The target was an HMA domain-containing protein from Dyadobacter.

Target sequence: MVEIFKTNVEKPNQARILINLIQLTFNGYAATFDLEDCDKVLRIKSADCEICAKSVIRVIRQSGFQAEILEDENQTTTLYSTKLSSLFQ

Starting nanobody, numbered sequentially along the chain: QVQLVESGGGLVQAGGSLRLSCAASGSTFSFDMMGWYRQAPGKQREVVATSYSGGRTRYADSVKGRFTISRDNDKNTVDLQMNNLKPEDTADYYCRASQMSLSGIDYDYWGQGTQVTVSS

In silico complex, binder last:
């Protein structure tokens, strides 16, 4: 299972520290950053079927950064031909 | 050895369409992320579109509504349908595939690129 997050992590050394922290905090998680992406994407992979996104976000925020789940734009764009974007917060 | 091979580039008039395709050969696993990046002469490489395992997709603001990324995990391919092309879309387009290993080895592959030229 893979989950993705938008972050404000800019520097490779900060990303490395956070990767290590996440992997030590959560048994069986692998993490990497795509810092070339404008959203500074964090990718989390687990062998299990479930990733606790709220706990990952908490760890990132406790380290002084921001994180949120990265929403699906393809499916959202399709639904928004039906104006579902006005129903999301 | 994993290789990414892009195809579908070429010369097209503004307002036209192209479909890029990227195939990953030599892989024994599906990728967590496959995506398209581009680099225009004299500019930094930028993300165009990404597709994640689980079906989630993301687009650069400059291409939203015009480009559509699609992925076939069985074939390890990723396509980019580019519609309503503009001269500013002219660039070398690169395929990327990335995989995290739970054993601690990450894989990050780039293709050789395919040129897209949009004439005004």
């Amino acid at each position: 299972m893979v989950e993705i997050f938008k972050t404000n992590v800019e520097k490779p050394n900060q990303a490395r520290i956070l990767i290590n922290l996440i992997q030590l905090t959560f048994n069986g998680y692998a993490a990497t950053f795509d810092l070339e992406d404008c959203d500074k994407v964090l990718r989390i992979k687990s062998a299990d079927c479930e990733i606790c996104a709220k706990s990952v976000i908490r760890v990132i925020r406790q380290s002084g950064f921001q994180a949120e789940i990265l929403e699906d734009e393809n499916q959202t764009t399709t639904l928004y031909s039906t104006k579902l974007s006005s129903l999301f917060q | 050895q994993v290789q990414l091979v892009e195809s579908g580039g070429g010369l097209v008039q503004a307002g036209g369409s192209l479909r890029l395709s990227c195939a990953a050969s030599g892989s024994t696993f599906s990728f967590d992320m496959m995506g398209w990046y581009r680099q225009a002469p004299g500019k930094q490489r930028e993300v165009v579109a990404t597709s994640y395992s689980g079906g989630r997709t993301r687009y650069a603001d400059s291409v939203k509504g015009r480009f559509t990324i699609s992925r076939d995990n069985d074939k390890n391919t990723v396509d980019l349908q580019m519609n309503n092309l503009k001269p500013e879309d002219t660039a070398d387009y690169y395929c990327r595939a990335s995989q995290m290993s739970l054993s601690g080895i990450d894989y990050d592959y780039w293709g050789q690129g395919t040129q897209v030229t949009v004439s005004s």

All structures and binding changes here were computed, not measured, and each outcome reflects how a prediction rated that variant's interface.

The first variant put glycine in place of Asp32 in CDR1 and threonine in place of Ser53 in CDR2. Asp32 had formed salt bridges with the target's Arg43 and Lys45, while Ser53 grazed its Val2. Compared with the reference (the best design so far, here the starting nanobody), the variant showed a large predicted loss of affinity. It could not be placed reliably on the target, plausibly because glycine offered no charge to that basic pair.

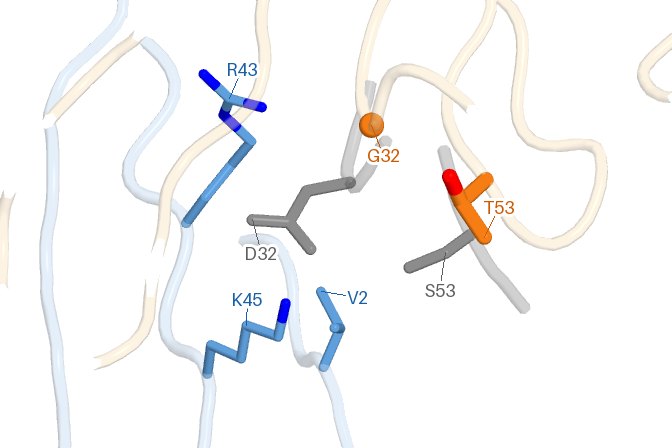
Glycine at 32 and threonine at 53 with target Val2, Arg43 and Lys45, showing old side chains gray, new ones orange and target residues blue. Each close-up shows one of several predicted models, with close polar atoms joined by dashes; the text counts only contacts that most of the models share.

Next came leucine in place of Arg56 and valine in place of Arg58. These CDR2 arginines had paired with target acids, Arg56 with Glu3 and Arg58 with Asp39 and Glu73. One would expect this variant to bind more weakly than the reference. The binder shifted, bringing Leu56 against the target's Leu21 and Gln62, and Val58 against its Thr25 and Phe26. The positive charges had probably helped hold CDR2 on the acidic surface.

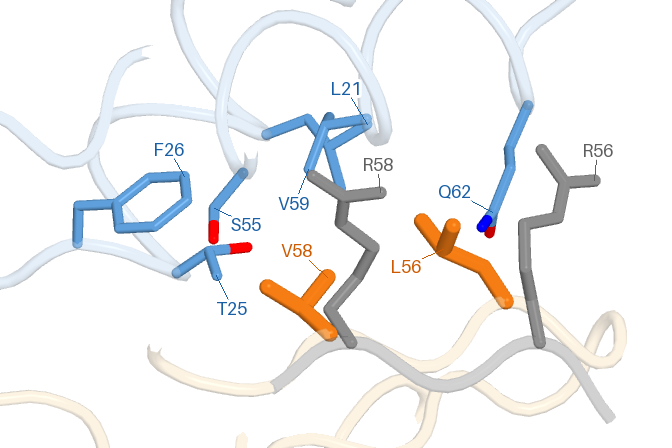
Leucine at 56 and valine at 58 near target Leu21, Thr25, Phe26 and Gln62, with the old binder laid onto the new pose.

Tyrosine was then tried in place of Ser53, at the fringe of the target's Val2. The modelled interaction roughly matched that of the reference. The ring found no lasting contact, so its bulk apparently went unused.

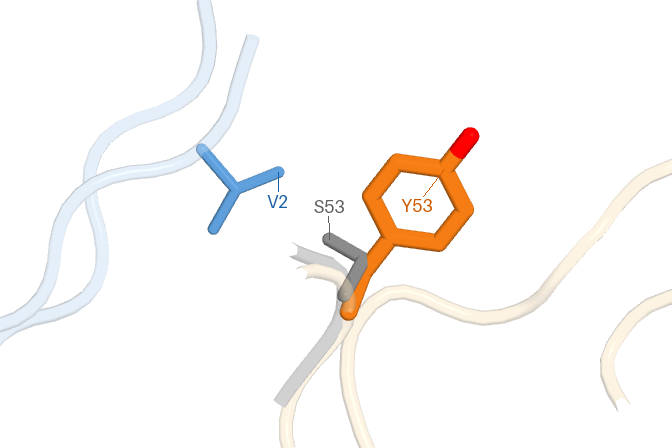
Tyrosine at 53 with target Val2.

Another variant had tyrosine in place of Asp32, valine in place of Met33 and arginine in place of Gly55. Besides the salt bridges of Asp32, Met33 had rested on the target's Arg43 and Gly55 had brushed its Asp72. Predicted affinity fell sharply against the reference. No dependable pose emerged, and the loss of Asp32 was again a suspect, though not an isolated one.

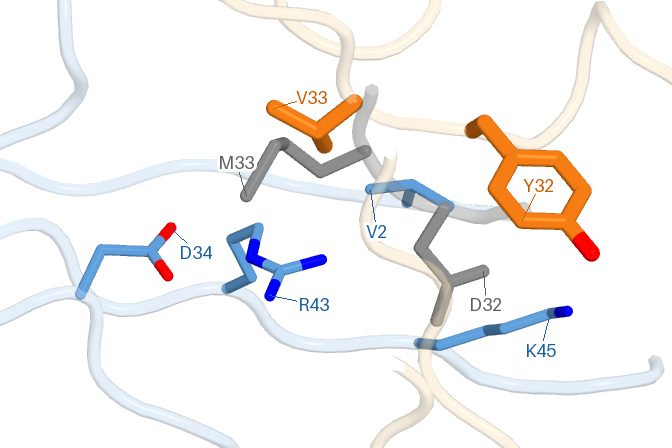
Tyrosine at 32 and valine at 33 with target Asp34, Arg43 and Lys45.

Arginine in place of Tyr52 came with asparagine in place of Tyr59 and methionine in place of Arg96. Tyr52 had lain against the target's Ile4 and Arg43, Tyr59 had met its Glu73 and Asn74, and Arg96 in CDR3 had paired with its Asp34. This variant would be expected to bind far more weakly than the reference. Its placement was uncertain, but a positive charge beside the target's Arg43 and a lost salt bridge could both have hurt.

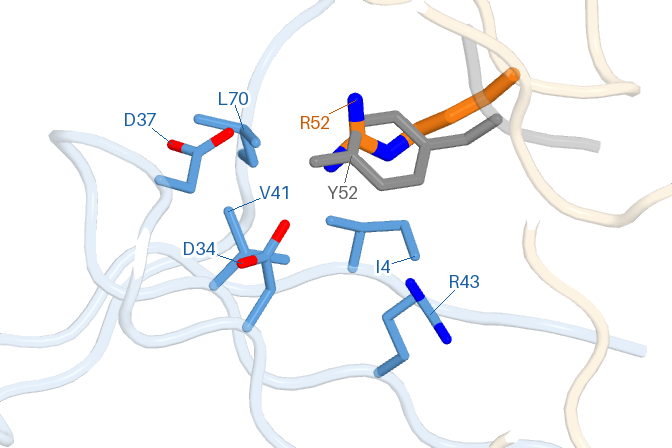
Arginine at 52 with target Ile4, Val41, Arg43 and Leu70.

Histidine in place of Thr57 was combined with asparagine in place of Tyr59 and aspartate in place of Met100. The first two positions had hydrogen-bonded to the target's Asp72–Glu73 loop, while Met100 in CDR3 had spread across its Ala30–Thr32 and Arg43–Lys45 strands. The computed interaction was weaker than that of the reference. Asp100 bonded to the target's Thr32 and Arg43 but gave up the nonpolar contact, and His57 lost the loop hydrogen bonds. Either loss might have outweighed the new bonds.

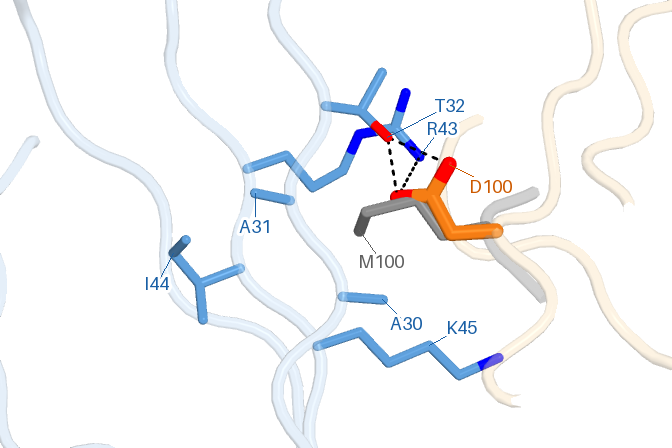
Aspartate at 100 with target Ala30, Thr32, Arg43 and Lys45.

Isoleucine in place of Ser53 and leucine in place of Met100 revisited the edge of the target's Val2 and the surface around its Ala30. The binder showed a predicted gain in affinity and became the reference. Ile53 settled against the target's Val2, while Leu100 covered its Ala30, Ala31, Thr32 and Lys45. Branched hydrocarbon side chains seemed to suit these patches, although the credit could not be divided.

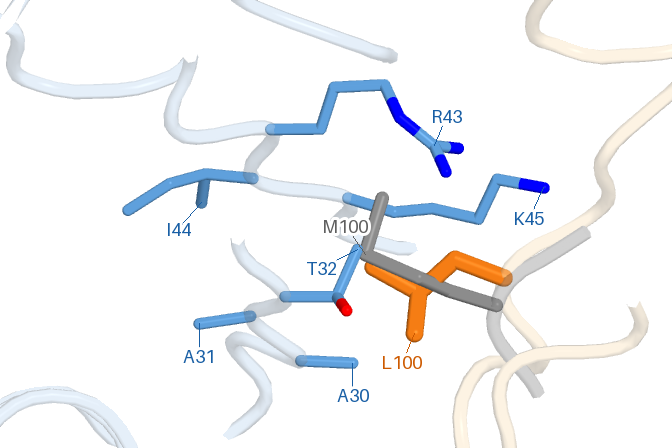
Leucine at 100 with target Ala30, Ala31, Thr32 and Lys45.

The next edits were valine in place of Tyr52, glutamate in place of Tyr59 and leucine in place of Ser101. Tyr52 had by then reached the target's Ile4, Val41, Arg43 and Leu70, Tyr59 had held its Glu73, and Ser101 had skimmed its Ala30. One would expect weaker binding than with the reference. Val52 reached only the target's Ile4, Glu59 lost the backbone bond to its Glu73, and Leu101 stayed peripheral. Valine was probably too short, and glutamate unwelcome beside an acidic loop.

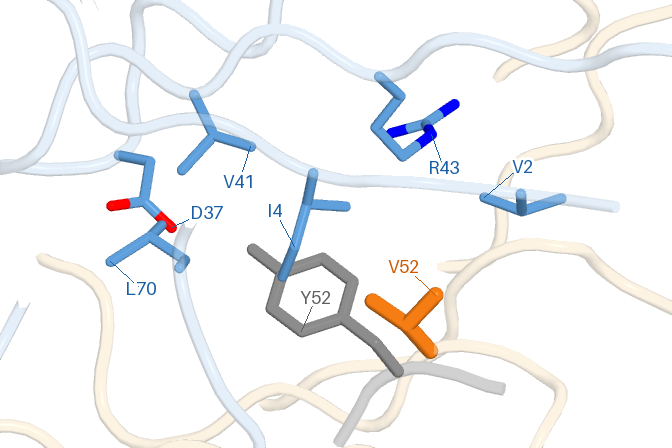
Valine at 52 with target Ile4, Val41, Arg43 and Leu70.

Lysine was tried alone in place of Arg58, which had formed salt bridges with the target's Asp39 and Glu73. The modelled interaction was stronger than that of the reference, and the edit was kept. Lys58 paired with the target's Asp37 and Asp39 and still lay against its Leu70. With the charge unchanged, the compact amine probably fitted this pair of aspartates better than arginine's broad tip.

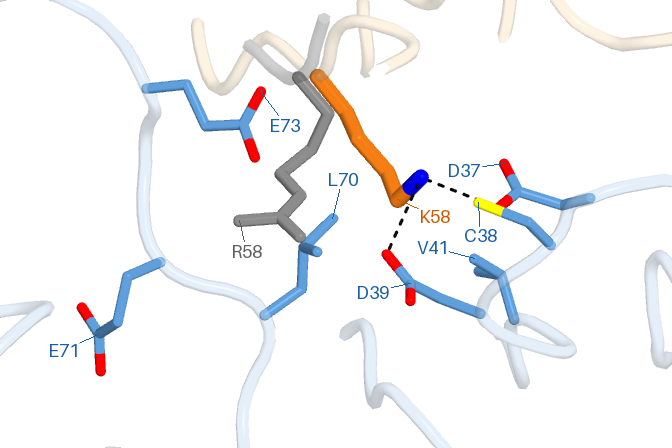
Lysine at 58 with target Asp37, Asp39, Leu70 and Glu73.

Then came asparagine in place of Gly54, lysine in place of Arg56 and asparagine in place of Asp106. Gly54 had made no lasting contact, Arg56 had paired with the target's Glu3, and Asp106 in CDR3 had engaged its Thr32 and Arg43. Predicted affinity rose over the reference, and all three edits were carried forward. Asn54 hydrogen-bonded to the backbone of the target's Val2, Lys56 preserved the salt bridge to Glu3, and Asn106 stayed on Thr32 but gave up its ion pair. The added backbone bond was one plausible contributor.

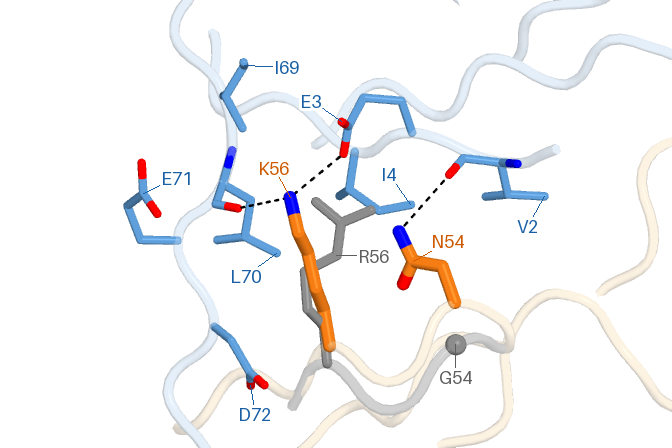
Lysine at 56 and asparagine at 54 with target Val2, Glu3, Leu70 and Asp72.

Methionine in place of Tyr52 and valine in place of Asn54 altered the residues that met the target's Ile4 and Leu70 and the backbone of its Val2. The variant would be expected to bind much more weakly than the reference. The prediction settled on no trustworthy arrangement, perhaps because the rigid ring and the hydrogen-bonding amide were removed together.

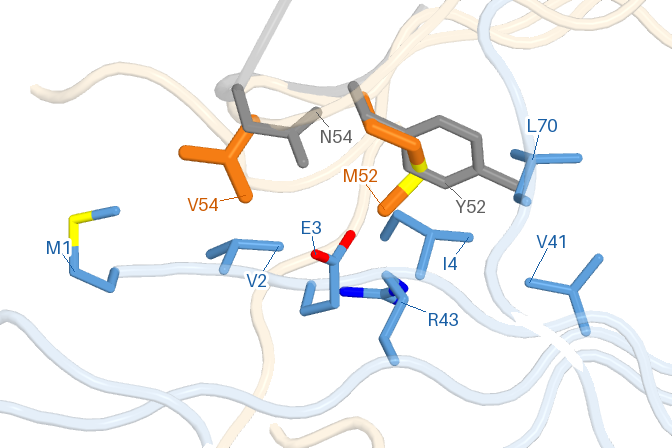
Methionine at 52 and valine at 54 with target Val2, Ile4 and Leu70, the variant laid onto the earlier design's pose.

Arginine in place of Thr57 was paired with phenylalanine in place of Tyr59. Both old residues had hydrogen-bonded along the target's Asp72–Asn74 loop. The computed interaction was stronger, and this variant became the reference. The backbone bonds to the target's Asp72 and Glu73 survived, Arg57 added a salt bridge to Asp72, and Phe59 lay against Glu73 and Gln75. The extra positive charge likely suited this acidic loop, and the tyrosine hydroxyl appeared dispensable.

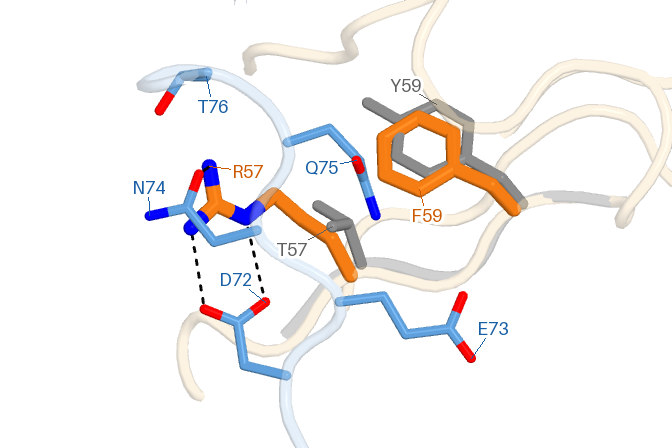
Arginine at 57 and phenylalanine at 59 with target Asp72, Glu73 and Gln75.

Isoleucine was put in place of Thr50, a CDR2 residue with no regular partner on the target. Predicted affinity was essentially that of the reference, which was retained. Ile50 only brushed the target's Asp37, an unpromising partner for a hydrocarbon, and the binder's Tyr37 lost a hydrogen bond to the target's Asp34.

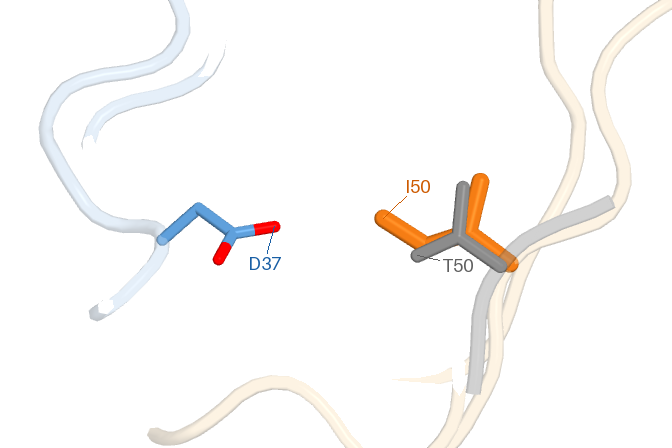
Isoleucine at 50 with target Asp37.

Leucine then went in place of both Tyr52, which had rested on the target's Ile4 and Arg43, and Phe59, which had rested on its Glu73 and Gln75. One would expect far weaker binding than with the reference. Leu52 kept only the target's Ile4, and Leu59 only the backbone bond to its Glu73. Hydrophobicity alone seemed insufficient, and at least one site probably needed the reach and flat face of a ring.

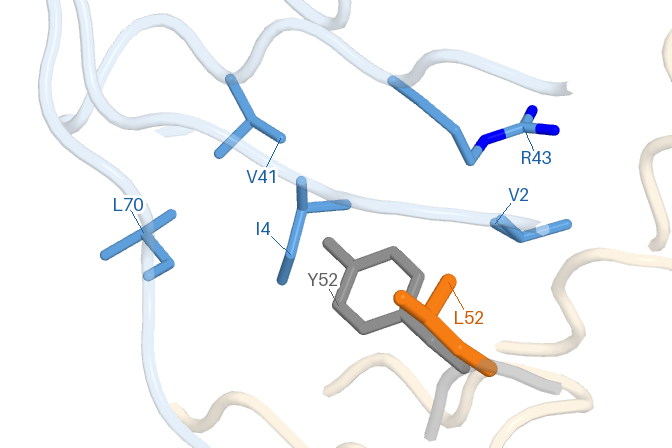
Leucine at 52 with target Ile4, Val41, Arg43 and Leu70.

The same aromatic contacts were changed by glutamine in place of Tyr52 and glutamate in place of Phe59. The modelled interaction was much weaker than that of the reference. Gln52 touched the target's Ile4 and hydrogen-bonded to its Arg43, but Glu59 had no lasting contact, and the binder's Tyr37 and Val47 lost theirs. Repulsion from the target's Glu73 may have compounded the loss of the rings.

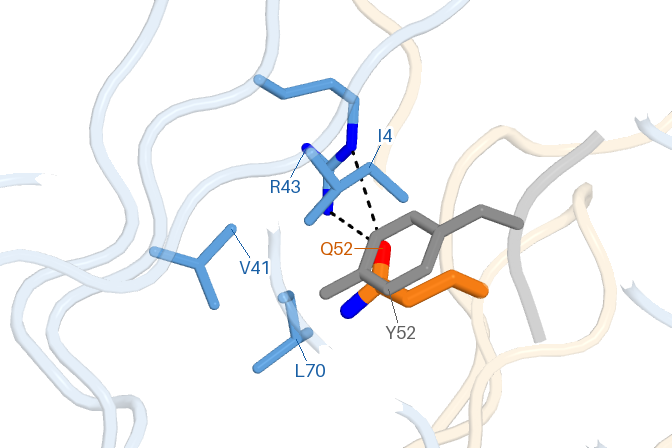
Glutamine at 52 with target Ile4 and Arg43.

Lysine in place of Asn54 came with valine in place of Ser101. Asn54 had bonded to the backbone of the target's Val2, while Ser101 had just reached its Ala30. The binder showed a predicted loss of affinity against the reference. Lys54 traded the backbone bond for a salt bridge to the target's Glu3, and Val101 remained marginal. The binder's Lys56 already served that acid, so another cation may have added little.

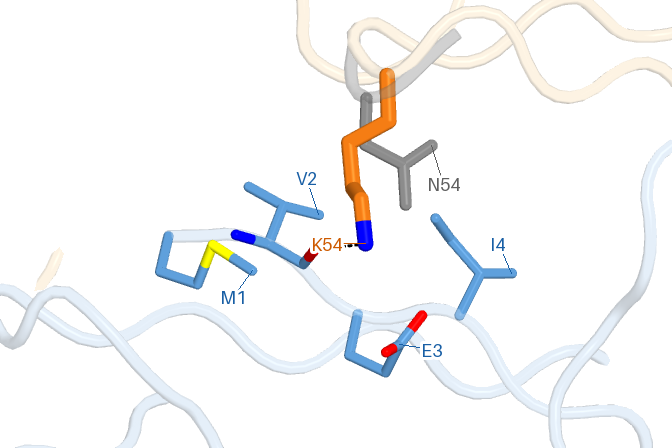
Lysine at 54 with target Val2 and Glu3.

In CDR3, tyrosine was put in place of Leu102 and asparagine in place of Gly104. Leu102 had covered the target's Lys45, Ser46 and Ala47, and Gly104 had skirted its Gln23 and Ala30. This variant would be expected to bind about as tightly as the reference, which stayed. Tyr102 kept the same partners, and Asn104 hydrogen-bonded to the target's Gln23 and the backbone of its Ala31. The contacts did not explain why these additions brought no gain.

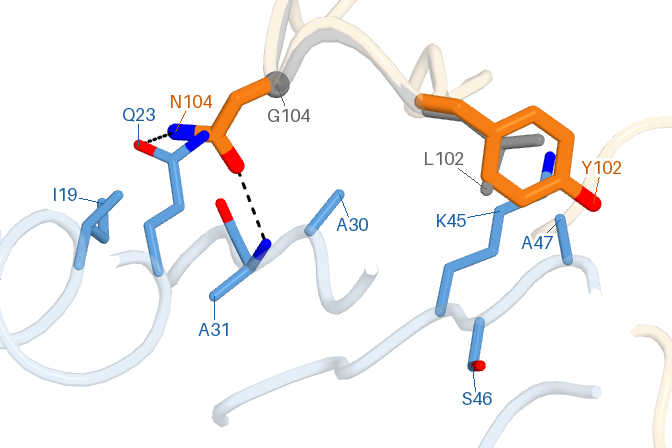
Tyrosine at 102 and asparagine at 104 with target Gln23, Ala31, Lys45 and Ala47.

Tyrosine in place of Leu102, beside the target's Lys45–Ala47, returned with proline in place of Arg57, which had gripped its Asp72 and Glu73. The computed interaction was far weaker than that of the reference. Tyr102 again kept its partners, but Pro57 hardly reached the target's Asp72. Proline was the likelier cause, since it lacks both the charge and a backbone NH for hydrogen bonding.

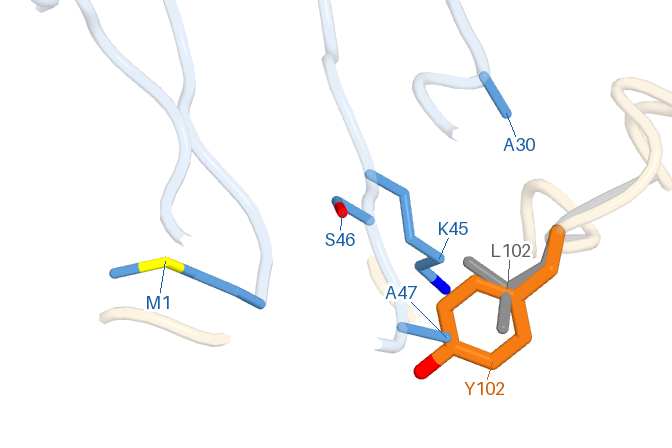
Tyrosine at 102 with target Lys45, Ser46 and Ala47.

Glutamate was tried in place of Leu100, which had lain over the target's Ala30, Ala31, Thr32 and Lys45. Predicted affinity dropped relative to the reference. Glu100 bonded to the target's Thr32 and Arg43 but left the alanines, and the binder's Asn106 lost its contacts. As the aspartate variant had hinted, nonpolar coverage here seemed worth more than a salt bridge.

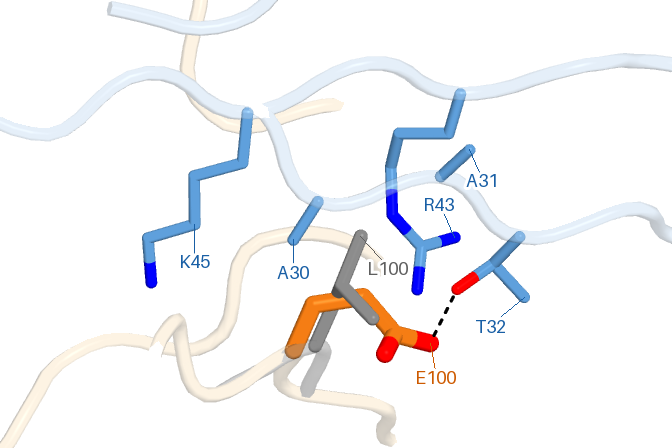
Glutamate at 100 with target Ala30, Ala31, Thr32 and Arg43.

The best design overall carried Ile53, Asn54, Lys56, Arg57, Lys58, Phe59, Leu100 and Asn106. It had a confidently modelled interface and was predicted to bind far better than the starting nanobody.

Its sequence was: QVQLVESGGGLVQAGGSLRLSCAASGSTFSFDMMGWYRQAPGKQREVVATSYINGKRKFADSVKGRFTISRDNDKNTVDLQMNNLKPEDTADYYCRASQLSLSGINYDYWGQGTQVTVSS

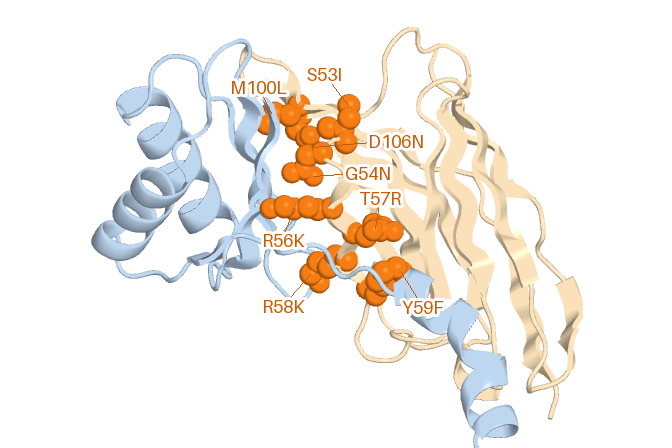
The final complex, with the target pale blue, the binder pale orange and side chains that differ from the start as orange spheres.

Against this target, the predictions favored positive charge at binder positions 56 to 58, facing the target's Glu3, Asp72, Asp37 and Asp39, with lysine preferred at 58 and a backbone at 57 free to hydrogen-bond. They favored aromatic rings on either side, tyrosine at 52 and phenylalanine at 59, along with isoleucine at 53 and asparagine at 54 beside the target's Val2. On the target's basic strand, they favored keeping the binder's Asp32 against Arg43 and Lys45, with nonpolar leucine at 100 covering the neighboring alanines. Binder positions 50, 102 and 104 tolerated the changes tried.

The predictions disfavored acids at binder positions 59 and 100, proline at 57, hydrocarbons at 56 and 58, and every variant that replaced Asp32, Tyr52 or Asn54. Most of these lessons rested on combined edits, with the preferences for lysine over arginine at 58 and leucine over glutamate at 100 the most directly supported.